# Reading a Nanobody Interface on a PadR-Family Regulator

The target is a PadR-family transcriptional regulator from Actinomycetes, and the binder is a nanobody; each chain is numbered sequentially from its first residue.

Target sequence: MSGRKDIVVAENAGGMLTQLRKGVLEYCVLRHLDDKPAYGLELANLLSDQGLIAHGGSLYPLLTRLRTQGLVETFWEESESGPPRRYYRQTAEGHTALRKFCTEWRDFTSKVDKLMEGIAS

Starting nanobody, the first baseline: EVQLQASGGGLVQAGGSLRLSCAASGSEFLIDSMAWYRQSPGKERELVAKSSDEEIIYADSVKGRFTISNDAAKNTVDLQMNSLKPEDTAVYYCNAVYYLVGAEEEVPREVWGQGTQVTVSS

In silico complex, binder last:
């Protein structure tokens, strides 16, 4: 019954970008860390405000991967009014990875945009 | 820790609609997913709908009739149930998988709400 799938179409439109977002989210995190260290909730709020994540929980497996890859490192800092917080900061390798991503992203998006020329939205 | 509060159940005629709401509260945490499950007498609890950063999933039996939606600022998830059938009668439970901020940030945790009865009369 095709009528039931009209509701699912809205869900599928959101789903088309899920895998693309996963591929770029680590560099969005590295970009925020380029300015200053941050803790997980702070990063989650920043990404959510930008519309890049919905709930924020996908951030922690991503941060673990970045740390394992040596692109970020952590330190603890006491909080005035809550539990101590694990802060993340970019390493030299993370800094380099971010700049390389920016170059490759510009090249990739320019190619995709050229291919998509003329399609009306 | 994180606690879930569910609301919105009740009695409705077949073909009617209900909206369930579930709110998560607690110390600093981040939601990985929020979901609705249901359980009829004598049956196992089954997934109805799940919302995560990655995707939204529905059970086949509710696709096209139920819609899950979230408000990340309030840490709430709602389930809009339309075209209700008697077989939708069950206790509905909200569920969340989450991470605590700080220690053990890599360890997902799970919490369940108390359940709310939905009864669909023919």
């Amino acid at each position: 019954m095709s009528g039931r799938k009209d509701i699912v179409v809205a869900e599928n439109a959101g789903g088309m970008l899920t895998q693309l977002r996963k591929g770029v989210l680590e560099y969005c995190v590295l970009r925020h860390l380029d300015d200053k260290p941050a803790y997980g909730l702070e990063l989650a709020n920043l990404l959510s405000d930008q519309g890049l994540i919905a709930h924020g929980g996908s951030l922690y497996p991503l941060l673990t991967r970045l740390r394992t890859q040596g692109l970020v490192e952590t330190f603890w800092e006491e909080s005035e009014s809550g539990p101590p917080r694990r802060y993340y900061r970019q390493t030299a390798e993370g800094h380099t990875a971010l700049r390389k991503f920016c170059t490759e992203w510009r090249d990739f998006t320019s190619k995709v945009d050229k291919l998509m020329e003329g399609i009306a939205s | 820790e994180v606690q879930l509060q569910a609301s919105g159940g009740g009695l409705v005629q077949a073909g009617g609609s209900l909206r369930l709401s579930c709110a998560a509260s607690g110390s600093e945490f981040l939601i990985d997913s929020m979901a609705w499950y249901r359980q009829s007498p004598g049956k196992e609890r089954e997934l109805v709908a799940k919302s995560s950063d990655e995707e939204i999933i529905y059970a086949d039996s509710v696709k096209g009739r139920f819609t899950i939606s979230n408000d990340a600022a309030k840490n709430t998830v709602d389930l809009q149930m339309n075209s209700l059938k008697p077989e939708d009668t069950a206790v509905y439970y909200c569920n969340a998988v989450y991470y605590l901020v700080g220690a053990e940030e890599e360890v997902p945790r799970e919490v369940w709400g108390q359940g709310t009865q939905v009864t669909v009369s023919s």

Both the structures and the changes in binding described here are computed by a prediction model; nothing was measured in the lab.

## CDR1 and CDR2 around the target's H55

The first variant carries the mutation I to R at position 31, in CDR1. In the baseline, the binder's I31 rests against the target's H55, and its backbone hydrogen-bonds with the backbone of G57. For this variant, predicted target affinity versus the baseline is similar. R31 keeps the backbone bond and the contact with H55, and its side chain adds hydrogen bonds to H55 and to the backbone of A54. The binder also shifts its pose, and D53 of CDR2 loses its packing on A54. The new polar contacts may simply be offset by losses elsewhere. The baseline stays as it was.

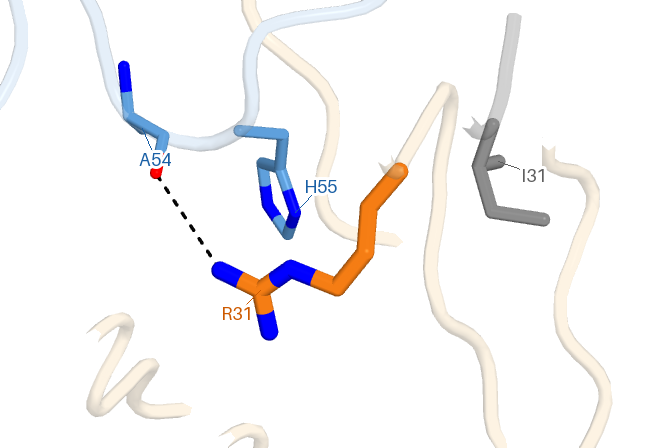
Close-up of I to R at position 31, with the old side chain in gray, the new one in orange, and the target's A54 and H55 in blue. Here and below, any dashes link polar atoms that lie close in one sampled model; the text follows the consensus of the predictions, so the two can differ.

Next, consider L to Y at position 30, also in CDR1. The baseline's L30 is a greasy side chain sitting against the target's L41, A44 and Y60. The mutation is predicted to worsen binding. The model does not settle on a reliable placement for this variant, so there are no new contacts to read. One plausible inference is size: tyrosine is bulkier than leucine and carries a polar hydroxyl, which may suit this nonpolar spot less well. L30 stays in the baseline.

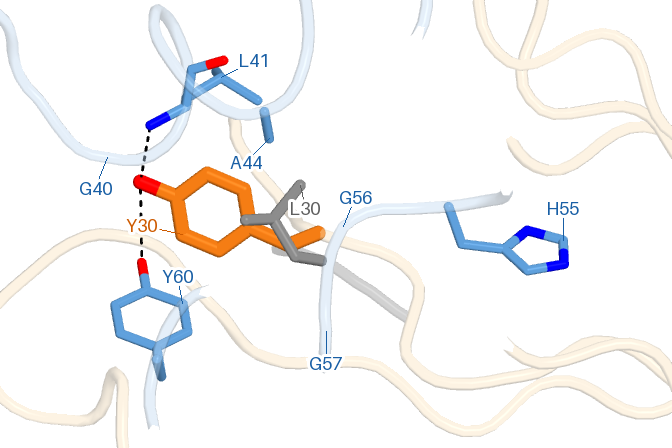
Close-up of L to Y at position 30, with the target's L41, A44 and Y60 among the residues drawn.

The following variant returns to position 31 with I to S. The residue being replaced is the same I31, touching H55 through its side chain and G57 through its backbone. In this variant, the predicted bond with the target is about as strong as in the baseline. S31 gives up the greasy contact but hydrogen-bonds to H55, and the backbone bond with G57 remains. In CDR3, E105 loses its contacts with Y60, while E104 gains a backbone bond to R86. A small polar side chain probably works here because the backbone bond does not depend on the side chain's character. The baseline is unchanged.

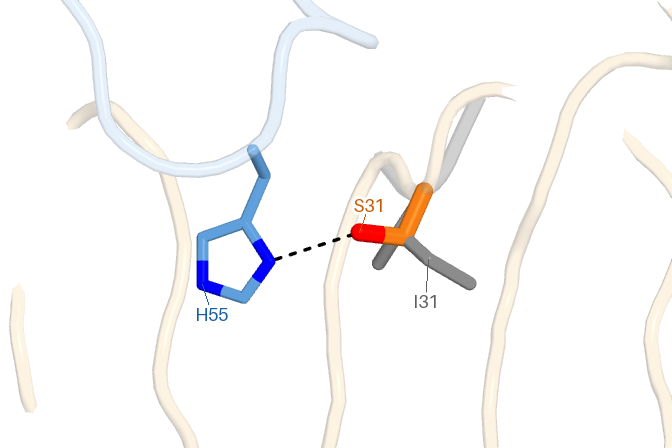
Close-up of I to S at position 31, beside the target's H55.

Now the mutation S to T at position 52, in CDR2. The baseline's S52 sits at the margin of the interface, with only a slight touch on H55. Predicted target affinity versus the baseline is similar. T52 makes equally light contact, now with A54 as well as H55. Its neighbor D53 trades packing on A54 for packing on I53 and G56. Serine and threonine are both small and carry a hydroxyl, so a mild effect at the margin is unsurprising. The baseline keeps S52.

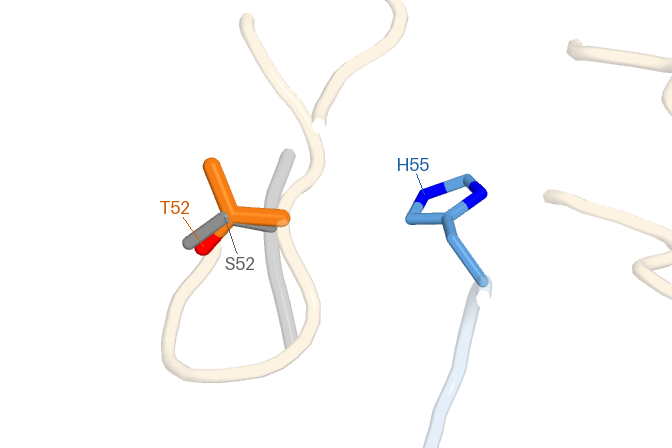
Close-up of S to T at position 52, near the target's H55.

Consider one more mutation at position 31, I to H. It replaces the same contacts: packing on H55 and the backbone bond with G57. It is predicted to worsen binding. No dependable pose emerges, so the contacts cannot say why histidine fares differently from arginine and serine at this position. The baseline still has I31.

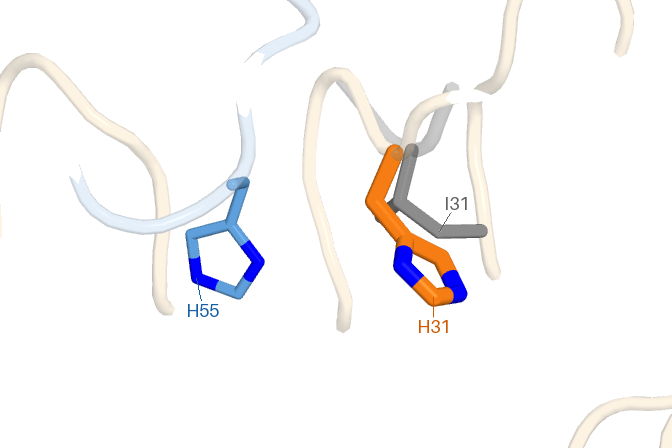
Close-up of I to H at position 31, beside the target's H55.

## CDR3 against the target's G57, Y60 and P61

In CDR3, the baseline's Y99 lays its aromatic ring against G57, Y60 and P61 of the target. The next variant is Y to E at position 99. Its predicted bond with the target is weaker than the baseline's. The model gives no trustworthy placement, so only the old contacts can guide us. Glutamate has no ring to cover this surface, and that loss is the likely problem. Y99 remains.

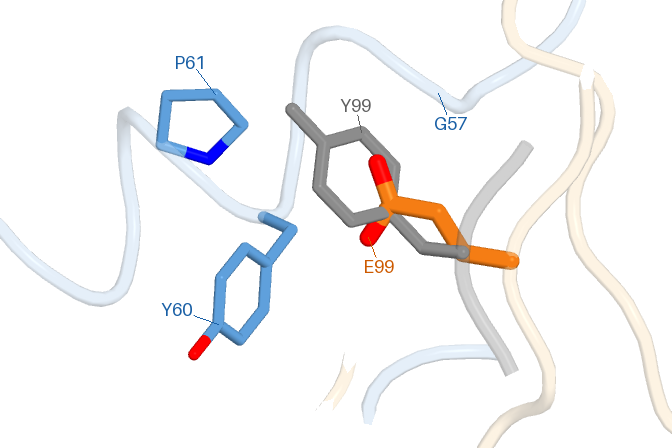
Close-up of Y to E at position 99, with the target's G57, Y60 and P61.

The same tyrosine is then replaced by arginine, Y to R at position 99. Predicted target affinity versus the baseline is similar. The pose shifts, and R99 packs on Y60 only. Elsewhere, E106 loses its salt bridge with the target's R67, and D53 loses its packing on A54. Arginine also lacks a ring, but it is long enough to keep covering Y60, which may be why it is tolerated. The baseline is not replaced.

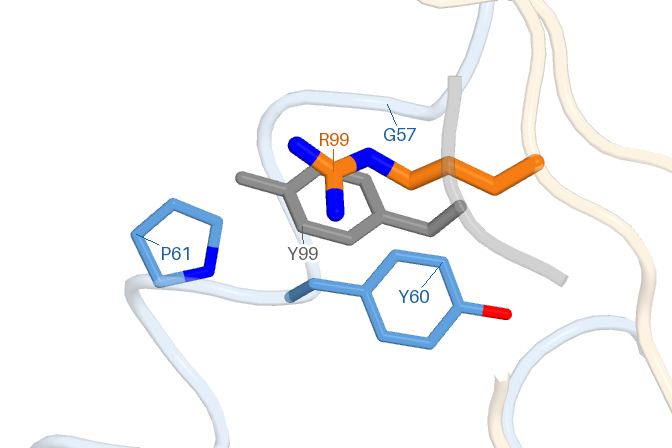
Close-up of Y to R at position 99, with the target's G57, Y60 and P61.

## The outer edge of CDR2

Consider Y to G at position 58, near the end of CDR2. In the baseline, this tyrosine has no steady contact with the target, despite its size. The mutation is predicted to improve binding by a large margin. G58 itself only grazes V9, but the whole pose shifts. D32 now packs on G57, and D53 gains packing on I53 and a hydrogen bond to H55. In exchange, E28 loses its packing on L41 and its salt bridge with R85, and L30 loses A44. Since glycine adds almost nothing of its own, the likely benefit is that removing a bulky side chain lets the binder settle differently. This variant becomes the new baseline, so G58 is carried forward.

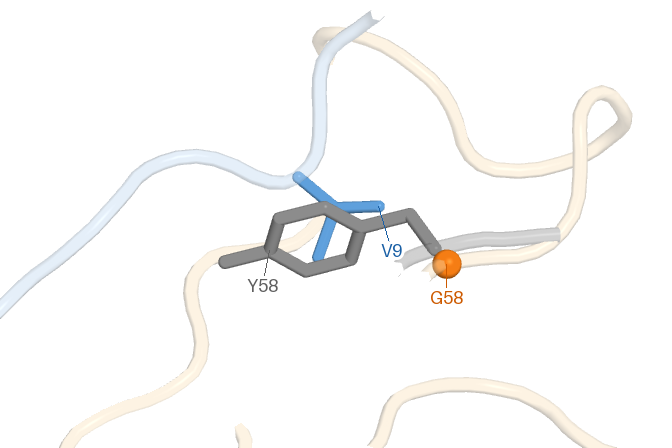
Close-up of Y to G at position 58, with the old binder laid onto the new pose and the target's V9 drawn.

## CDR3 against the target's charged strands

The next variant is E to H at position 106, toward the end of CDR3. In the new baseline, E106 forms a salt bridge with the target's R67 and hydrogen bonds to T64 and Y88. In this variant, the predicted bond with the target is much weaker than in the baseline. H106 makes only a faint contact with T64. E28 recovers its salt bridge with R85, yet this does not rescue the prediction. The likely cause is the loss of a negative charge facing R67. E106 is retained.

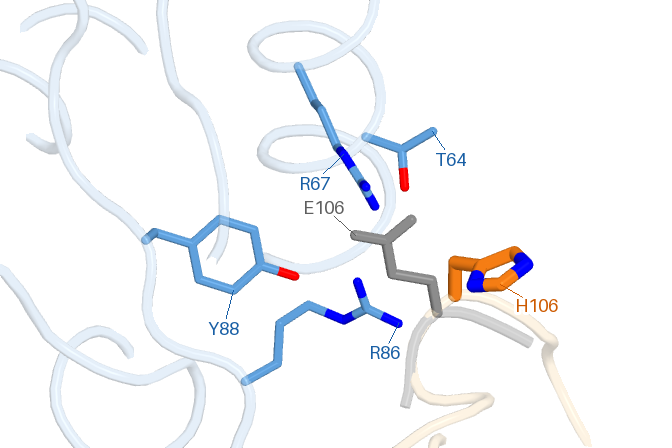
Close-up of E to H at position 106, with the target's T64, R67, R86 and Y88.

Now G to N at position 102, at the middle of CDR3. The baseline's G102 has no side chain to offer and just brushes W76. Predicted target affinity versus the baseline is higher. The side chain of N102 hydrogen-bonds to Y39 and to the backbone of R86, and it packs on Y39 and W76. E28 regains L41 and its salt bridge with R85, and L30 regains A44, while I31 no longer packs on H55. A compact polar side chain probably helps by making hydrogen bonds that glycine's missing side chain cannot. N102 joins G58 in the baseline.

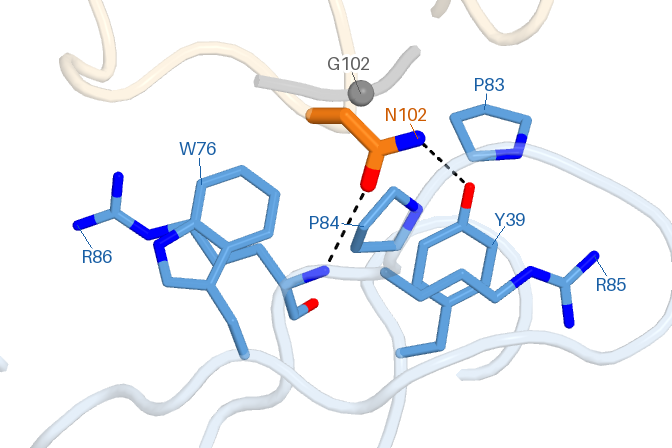
Close-up of G to N at position 102, with the target's Y39, W76 and R86 among the residues drawn.

Consider Y to D at position 99, tested in this updated baseline, where Y99 still packs on G57, Y60 and P61. It is predicted to worsen binding severely. The model offers no confident arrangement. Aspartate is short and has no ring, so it probably cannot replace the tyrosine's broad contact. The baseline keeps Y99.

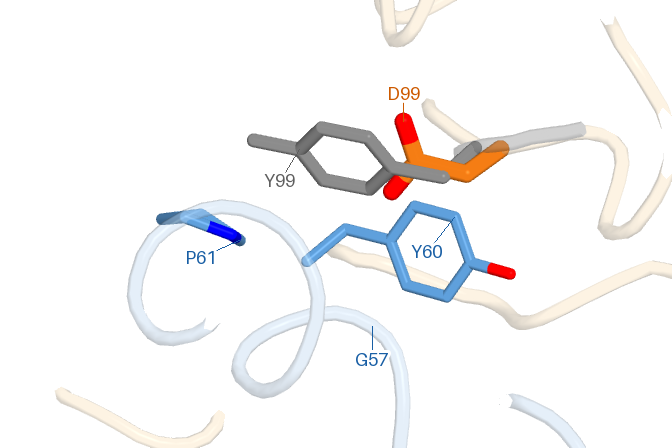
Close-up of Y to D at position 99, with the target's G57, Y60 and P61.

The next variant is N to R at position 102, replacing the asparagine that bonds to Y39 and R86 and packs on Y39 and W76. Its predicted bond with the target is weaker than the baseline's. The side chain of R102 reaches instead to the backbone of S81 and P83 and packs on P83 and R85. The A103 backbone bond to R86 is lost, as is E28's packing on L41. Placing a positive charge close to the target's positive R85 is a likely penalty. N102 stays.

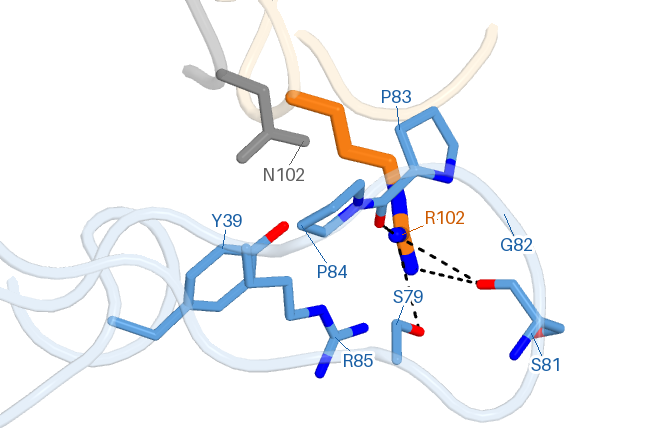
Close-up of N to R at position 102, with the target's Y39, P83 and R85 among the residues drawn.

## CDR1 and CDR3 across the target's G57 to R67 stretch

At position 31, the mutation is now I to T. In the current baseline, I31 contributes only its backbone bond with G57. Predicted target affinity versus the baseline is similar. T31 makes the same backbone bond and nothing more. With the one contact preserved, a neutral result is reasonable. I31 is kept.

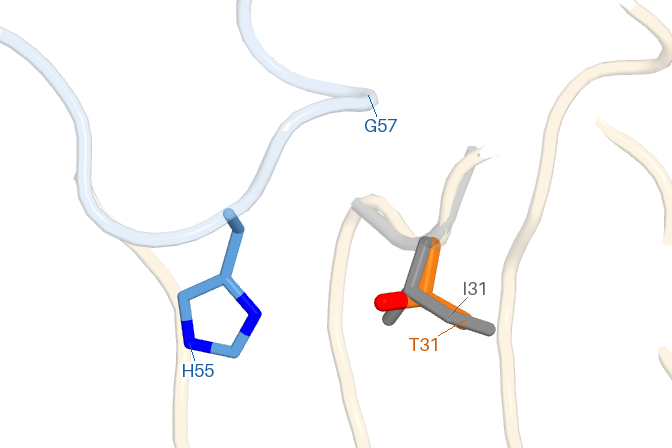
Close-up of I to T at position 31, with the target's H55 and G57.

Consider E to Y at position 106. The baseline's E106 packs on Y60, hydrogen-bonds to Y88 and holds its salt bridge with R67. The mutation is predicted to worsen binding by a large margin. Y106 packs on Y60 and P61, but the salt bridge and the bond to Y88 disappear. Y99 also loses its packing on P61. Extra aromatic contact apparently does not repay the lost negative charge. The baseline retains E106.

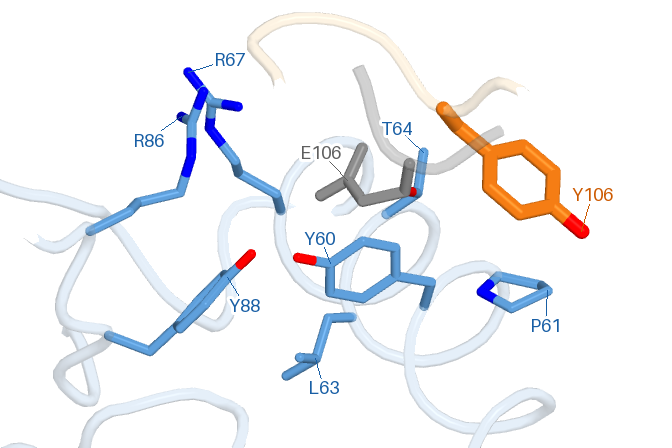
Close-up of E to Y at position 106, with the target's Y60, P61, R67 and Y88 among the residues drawn.

In the variant Y to T at position 99, the residue replaced is again the tyrosine covering G57, Y60 and P61. The predicted bond with the target is much weaker than in the baseline. No reliable pose is found. Threonine is uncharged, so charge cannot be the whole story at this position; lost size and aromatic surface are the simpler inference. Y99 remains.

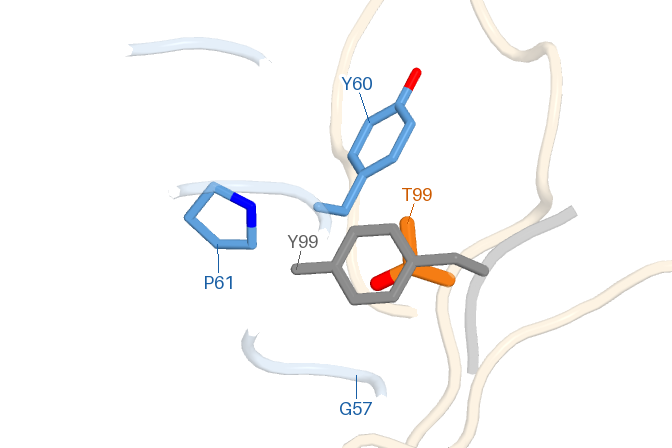
Close-up of Y to T at position 99, with the target's G57, Y60 and P61.

The next mutation is D to Y at position 32, in CDR1, where the baseline's D32 packs on G57 alone. Predicted target affinity versus the baseline is higher. Y32 packs on G57, S58 and P61. The larger aromatic side chain likely helps by covering more of this surface. Y32 is carried forward alongside G58 and N102.

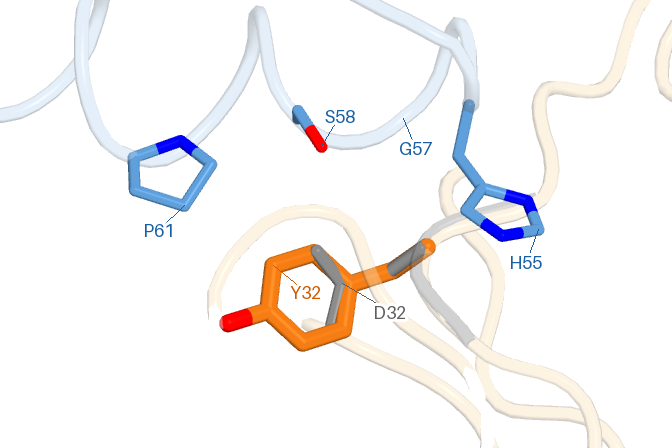
Close-up of D to Y at position 32, with the target's H55, G57, S58 and P61.

## The complete interface

That was the last variant, and the final baseline is the best design overall. It combines Y32, G58 and N102, and its predicted binding is far stronger than the starting nanobody's.

Final nanobody: EVQLQASGGGLVQAGGSLRLSCAASGSEFLIYSMAWYRQSPGKERELVAKSSDEEIIGADSVKGRFTISNDAAKNTVDLQMNSLKPEDTAVYYCNAVYYLVNAEEEVPREVWGQGTQVTVSS

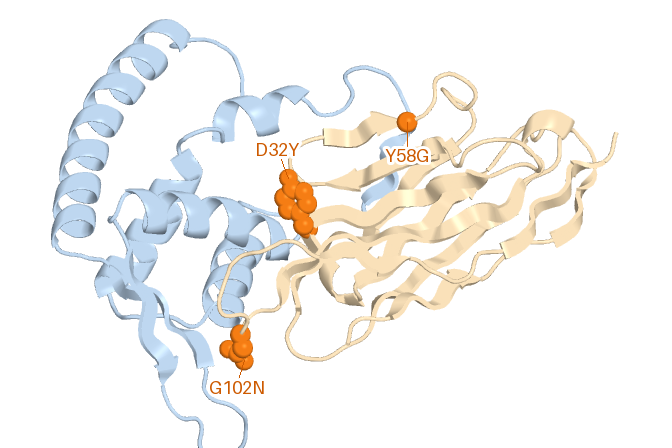
The whole final complex, with the target in pale blue, the binder in pale orange, and the side chains that differ from the start shown as orange spheres.

## What this target wants from a binder

The predictions favor an acid at position 106, facing the target's R67; neither histidine nor tyrosine replaces it. They favor a tyrosine at 99 over G57, Y60 and P61. Glutamate, aspartate and threonine all do worse there, while arginine held level, though only in the starting background. Tyrosine at 32 extends the cover over the same surface.

Position 102 favors a compact polar side chain that can bond to Y39 and R86; avoid a positive charge near R85. Position 30 appears to favor leucine against L41, A44 and Y60, on the evidence of one substitution. Position 58 favors glycine over a bulky tyrosine, though no other small residue was tried.

Position 31 is more forgiving: arginine, serine and threonine all keep the backbone bond with G57 and hold level, but histidine does worse for unclear reasons. Position 52 tolerates a small change. In the final model, E28 also pairs with R85, and D53 bonds to A54, H55 and S58. Neither was mutated, so their importance is suggested by contacts alone.